Mutating a nanobody against the response regulator Rcp1

The target is the response regulator Rcp1 from Sporocytophaga, and the sequence used here may be just one domain of the protein.

Target sequence: MDSLIDSMVKFKNVLLVDDDYVSNFIADHLLTKLDLCENLTFCRNGDEALKYLKSAGDDFPEVIFLDINMPVMDGFEFIETFQRLNLDKKKTRIIIYTSSFSPKDLEVLKNIGFNDFIIKPLTEEKLMNVLKLFSTN

Starting nanobody (VHH): EVQLVESGGGLVQTGGSLRLSCTASGSISRFVLMGWYRQVPGTQYELVAGIDLGGGAIYEDSVKGRFTISRDNAKNTLYLQMNSLKPEDTGMYYCAGQVYAQTGRSWGQGTQVTVSS

Folding the sequences together gives this model.
Amino acid sequence: MDSLIDSMVKFKNVLLVDDDYVSNFIADHLLTKLDLCENLTFCRNGDEALKYLKSAGDDFPEVIFLDINMPVMDGFEFIETFQRLNLDKKKTRIIIYTSSFSPKDLEVLKNIGFNDFIIKPLTEEKLMNVLKLFSTN
Amino acid sequence: EVQLVESGGGLVQTGGSLRLSCTASGSISRFVLMGWYRQVPGTQYELVAGIDLGGGAIYEDSVKGRFTISRDNAKNTLYLQMNSLKPEDTGMYYCAGQVYAQTGRSWGQGTQVTVSS
Repeated sequence: MDSLIDSMVKFKNVLLVDDDYVSNFIADHLLTKLDLCENLTFCRNGDEALKYLKSAGDDFPEVIFLDINMPVMDGFEFIETFQRLNLDKKKTRIIIYTSSFSPKDLEVLKNIGFNDFIIKPLTEEKLMNVLKLFSTN
Repeated sequence: EVQLVESGGGLVQTGGSLRLSCTASGSISRFVLMGWYRQVPGTQYELVAGIDLGGGAIYEDSVKGRFTISRDNAKNTLYLQMNSLKPEDTGMYYCAGQVYAQTGRSWGQGTQVTVSS
């Protein structure tokens, strides 16, 4: 596990889209401790995230952790709009990051092309497994 | 742009106590996530304690039960009460805060805590 971390590229900008304070603190702790990103940004919901992304410029994230169960604009609405915006300047990867979801949610995610997800809480192992996929690709 | 200034660090014996303060140049109610981080030179920063706008707090396992984070919105100040200090608690302590939908977080300049055996 540690050798994979040593070989990985540090991300410049990472965005968490989640209204759960505990999840945000855990993610901040792990990404900071492992020195995996320069800037971590938090948005409470999909609408706030889209506004941020439209004005981000050079700060546009390389990775987005997205909770699908959010008030205002849920994660499915965010994904649909993000794909329509065609803003892939950084080849941004969206990682679904949620406390739970039904088999129905999983089928919806697979049908729109999302197969990479993390069930909360975030752990070093879960994070490294996702980043390992970035490293192999 | 809100500035954060820490105070309250110093030299203390094992088993002693310190109270760190972080005063903001503006209203801390704008920070939805605030926390205390520490670093021993040559190591990575670690979150010591975090607090949300509603007063919910989280702690690193090694300090749980010994440290208490709190915020006083009227005084624009974040606190860290540090009890039963150990030499392993020695490090530079930083106050930091995050406003949603802004790149990065605001950091203080740090205050040194040294725990002698």

The site spans a helical face of the target that includes Y21, F25 and D28, the neighboring strand from N39 to C43, and nearby residues such as E48, Y52 and D59. The starting nanobody meets the helix with parts of CDR1, CDR2 and its framework, and reaches the strand with CDR3. Residues are numbered sequentially along each chain, not by an antibody scheme. Every structure here is a prediction, and every effect on binding is a computed judgment of the modelled interface, not a measurement.

The first design carries Q98Y in CDR3 and ranks better than the start. The glutamine rests against target F42. The tyrosine keeps that contact, extends to target L40 and D28, and hydrogen bonds to D28, bridging strand and helix. The backbone of binder G104 also gains hydrogen bonds to target L40 and T41, so the benefit may come from the new side chain, a better seated loop, or both. Q98Y is carried forward.

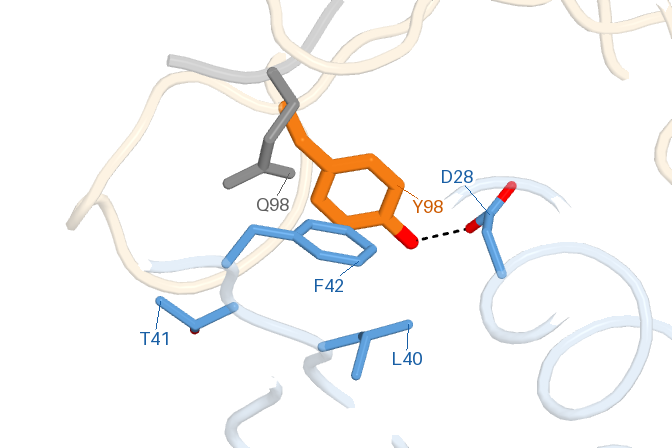
Q98Y with target D28, L40, T41 and F42, with the old side chain in gray, the new one in orange and target residues in blue. Dashes in these pictures mark polar contacts in a single prediction; the text follows the consensus of the predictions, so the two can differ.

R105H, also in CDR3, ranks far worse than the running best. The arginine only grazes target T32 in the current model, and the histidine only grazes L40. Elsewhere, binder V32, L33 and Y98 lose contact with target Y21, N24 and L40, respectively. So light a contact hardly explains the drop, but in the starting model the arginine forms a salt bridge with target D28, which a shorter, mostly neutral histidine is unlikely to reproduce.

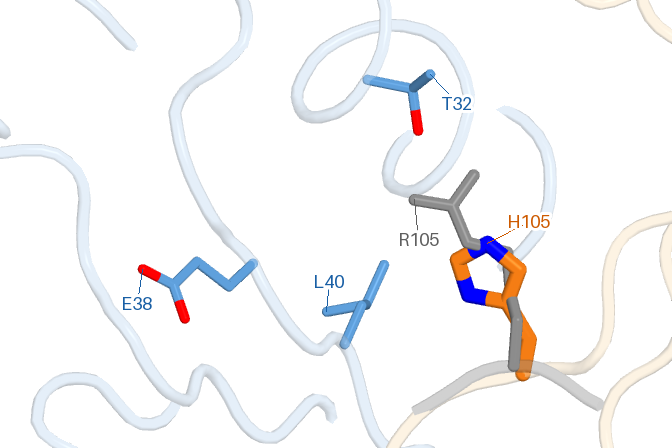
R105H shown with target T32, E38 and L40.

T103G is computed to be strongly unfavorable. The CDR3 threonine sits against target N39 and D59 and hydrogen bonds to Y52 and D59. With glycine, the nanobody has no reliably predicted placement, so there are no new contacts to compare. Losing the hydroxyl and making the loop more flexible are both plausible costs.

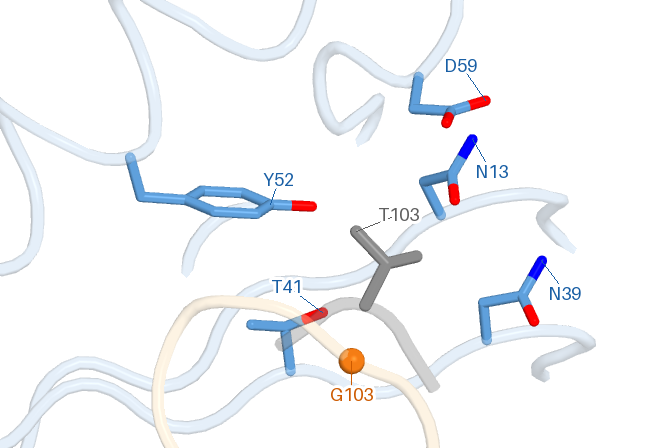
T103G among target N13, N39, T41, Y52 and D59.

With Y100L in CDR3, the ranking stays about level. The tyrosine hydrogen bonds to target Y21 and lies against C43 and R44. Leucine gives up the hydrogen bond, keeps the other contacts and adds target F42 and E48. Framework Y37 and Q44 pick up contacts with target D28 and K33, while binder V32 leaves Y21. A sizable nonpolar side chain seems sufficient here, but with no gain, the running best keeps Y100.

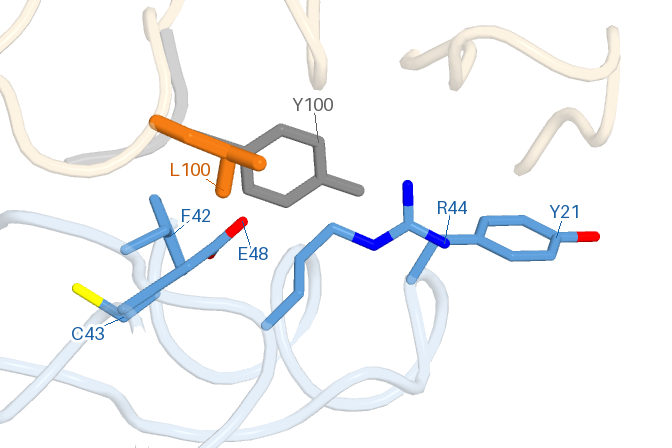
Y100L beside target Y21, F42, C43, R44 and E48.

The design with G104S ranks far worse. This CDR3 glycine works through its main chain, which pairs with the backbone of target L40 and hydrogen bonds to T41. The serine variant cannot be placed on the target with confidence. Even a small side chain may crowd so close an approach, or disfavor a backbone shape that glycine adopts easily.

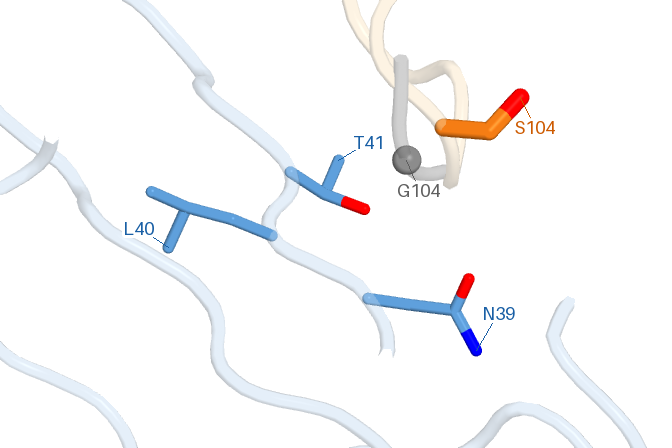
G104S next to target N39, L40 and T41.

T103Y also falls far below the running best. The tyrosine still touches target N39 and D59 and reaches N13, but it hydrogen bonds to N13 and N39 in place of Y52 and D59. Binder G104 loses its backbone pairing with target L40, A101 leaves target Y52, and V32 leaves Y21. The ring probably displaces the loop. Taken with the glycine result, this suggests that the position needs a compact polar side chain.

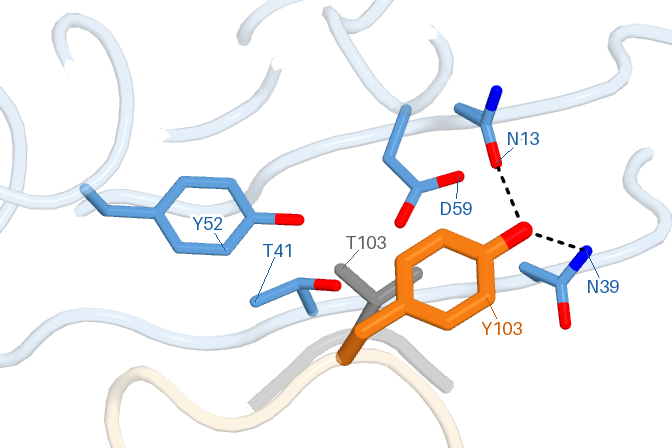
T103Y with target N13, N39, T41, Y52 and D59.

Y98G ranks about the same as the running best. Glycine makes no consistent contact with the target, so the hydrogen bond to D28 and the packing against D28, L40 and F42 all go. Binder V32, L33 and A101 also lose contact with target Y21, N24 and Y52, respectively. The contacts do not explain the tie, which cautions against crediting the earlier gain to the tyrosine's own interactions. Part of it may have come from removing glutamine. Y98 stays.

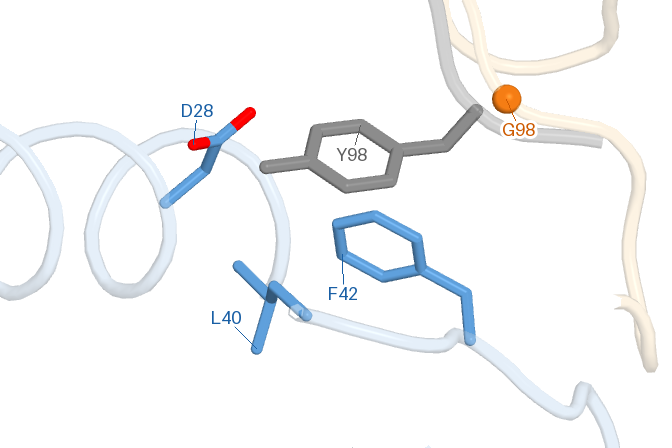
Y98G near target D28, L40 and F42.

In CDR2, I58S is computed to be favorable. Isoleucine and serine both touch target F25, while binder V32 in CDR1 shifts from target Y21 to F42. Putting a small polar residue beside an aromatic ring is not an obvious improvement. It may allow the nanobody to settle a little differently, though the contacts leave the cause open. The running best is now Q98Y+I58S.

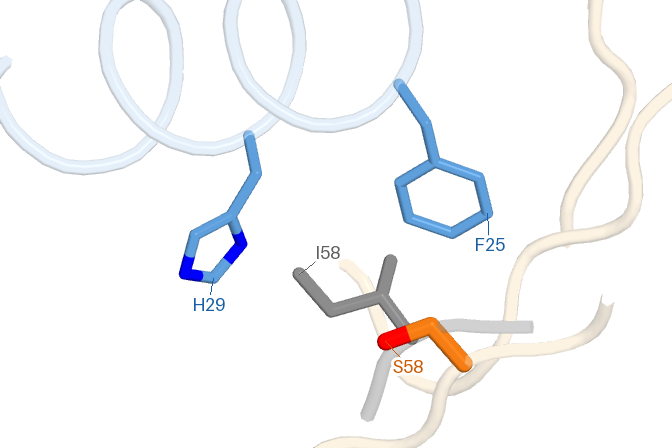
I58S alongside target F25 and H29.

Y98W ranks worse than this new running best. Tryptophan still lies against target D28 and F42, but trades the hydrogen bond with D28 for one with the backbone of L40. The surroundings rearrange: binder L33 moves from target F25 and D28 to Y21, V32 leaves F42, L47 reaches H29, and the backbone of I51 bonds to Y21. Since glycine was tolerated here, the lost D28 bond is an unlikely explanation on its own. The larger ring more probably pushes neighboring residues into a poorer fit.

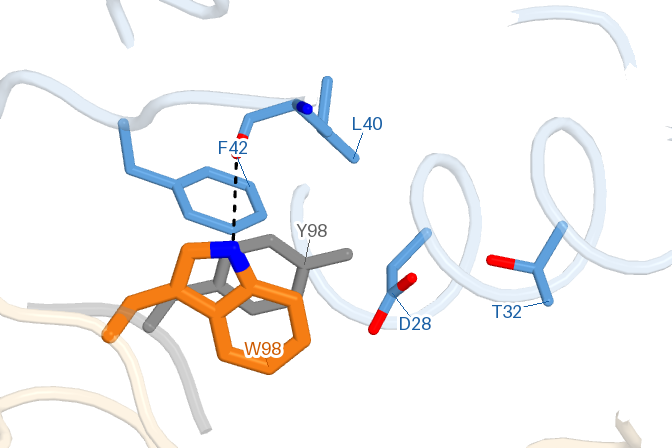
Y98W with target D28, T32, L40 and F42.

The CDR1 mutation V32F ranks better. Like the valine, the phenylalanine contacts target F42, but it offers a broader, aromatic surface to that ring. Framework Y37 gains contact with target T32, and L47 with D28 and H29, while binder L33 loses D28 and F42. Better coverage of F42 and closer framework packing on the helix could both contribute. The running best becomes Q98Y+I58S+V32F.

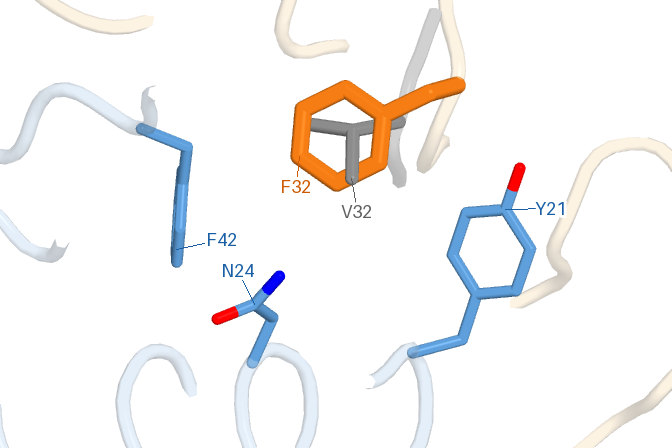
V32F shown with target Y21, N24 and F42.

One position along, L33A is computed to be strongly unfavorable. Alanine still touches target F25, though with much less surface than leucine. Framework L47 loses target F25 and D28, and Q44 loses D35. Binder D52 gains a hydrogen bond to target Y21 and Y98 reaches F25, but these do not compensate. The leucine appears to provide nonpolar bulk that also keeps the framework seated on the helix.

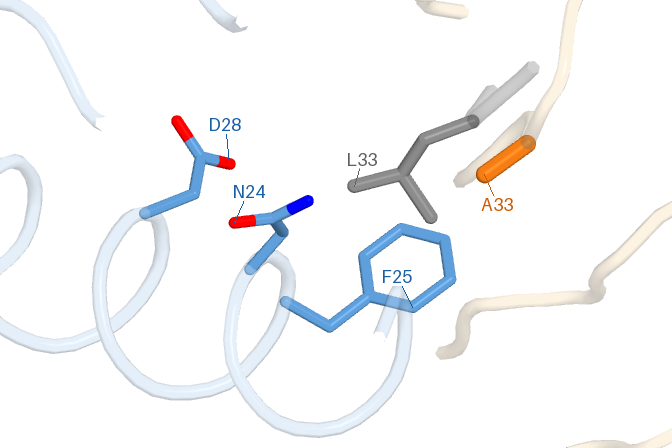
L33A beside target N24, F25 and D28.

G104Y ranks far worse than the running best. The glycine's backbone bonds to target L40 and T41 have no counterpart to inspect, because the prediction finds no dependable position for the variant. Where serine already fares badly, a bulky ring is unlikely to find room.

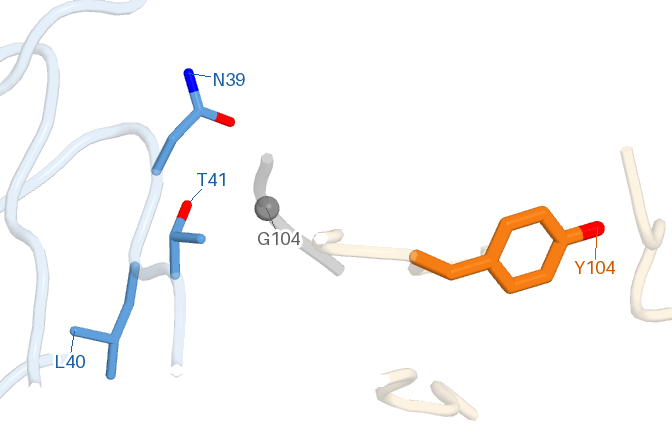
G104Y laid onto the earlier design's pose, with target N39, L40 and T41.

S58F leaves the ranking essentially unchanged. The phenylalanine keeps the serine's contact with target F25 and adds H29. Binder L33 gains target N24 and D52 gains F25, but L47 loses F25 and D28, so the gains and losses may cancel. With a large ring doing about as well as serine, small size alone cannot explain the earlier advantage over isoleucine. Serine is retained.

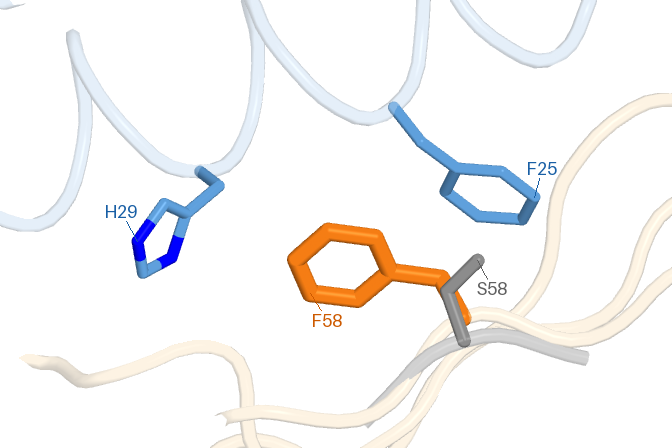
S58F with target F25 and H29.

For G104T, the computed effect is strongly unfavorable. The threonine only brushes target N39, and the backbone hydrogen bonds to L40 and T41 are gone. Binder Y98 loses target L40, and R105 loses its salt bridge to D28 and its hydrogen bond to T32. A new bond from the backbone of L47 to target H29 does not make up for this. The pattern suggests that a side chain at 104 lifts this part of CDR3 off the strand, which would fit the serine and tyrosine results too.

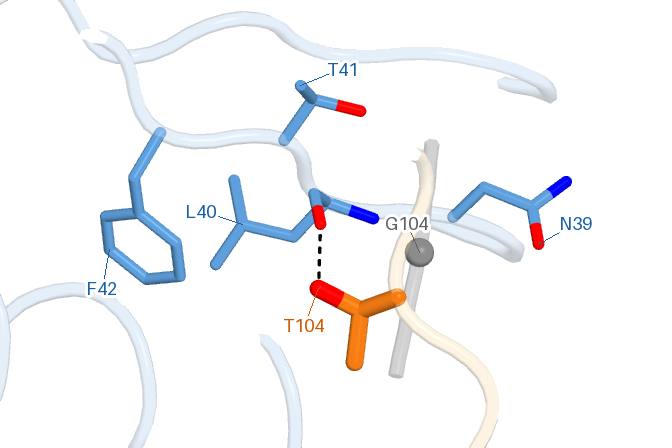
G104T near target N39, L40, T41 and F42.

The R105Y design ranks far worse. In the running best, the arginine forms a salt bridge with target D28 and hydrogen bonds to T32. Tyrosine holds no lasting contact with the target, and binder Y98 again loses L40. Both histidine and tyrosine fall well short here, which points to a need for arginine's reach and positive charge.

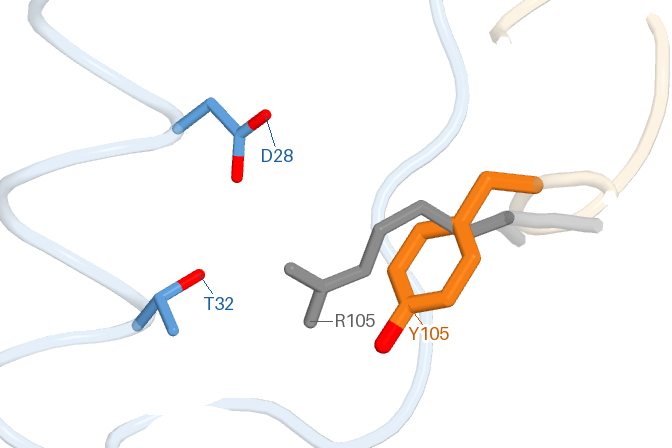
R105Y with target D28 and T32.

Y59F in CDR2 ranks about level with the running best. Both rings make only glancing contact with target F25, and the backbone of binder I51 gains a hydrogen bond to target Y21. The hydroxyl seems to matter little at this peripheral position, and the mutation is not kept.

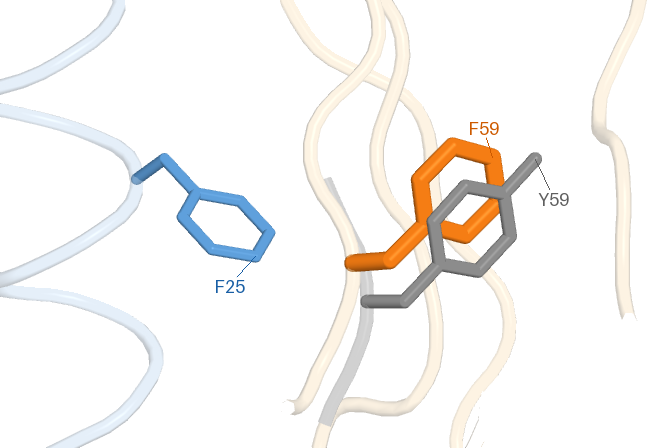
Y59F next to target F25.

The best design overall is Q98Y+I58S+V32F. It ranks far better than the start, and its interface is predicted with confidence.

Final sequence: EVQLVESGGGLVQTGGSLRLSCTASGSISRFFLMGWYRQVPGTQYELVAGIDLGGGASYEDSVKGRFTISRDNAKNTLYLQMNSLKPEDTGMYYCAGYVYAQTGRSWGQGTQVTVSS

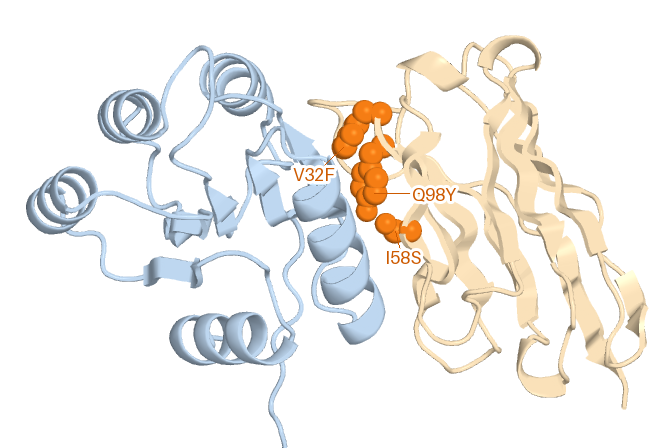
The whole final complex, with the target in pale blue, the binder in pale orange and the side chains that differ from the start as orange spheres.

The predictions favor a binder whose CDR3 lies close along the target's strand, with backbone hydrogen bonds from G104 to L40 and T41 and from A101 to F42. They favor glycine at 104, a compact hydroxyl-bearing threonine at 103 for target Y52 and D59, and arginine at 105 for target D28 and T32. Next to this polar anchor, they favor nonpolar cover for the target's phenylalanines, with binder F32 against F42 and binder L33 and L47 against F25.

Other positions allow more choice in the predictions. Tyrosine or glycine serves at 98, serine or phenylalanine at 58, tyrosine or leucine at 100, and tyrosine or phenylalanine at 59. The changes to avoid are adding a side chain at 104, stripping or greatly enlarging the one at 103, replacing R105 with a ring, shrinking L33 to alanine, and putting tryptophan at 98.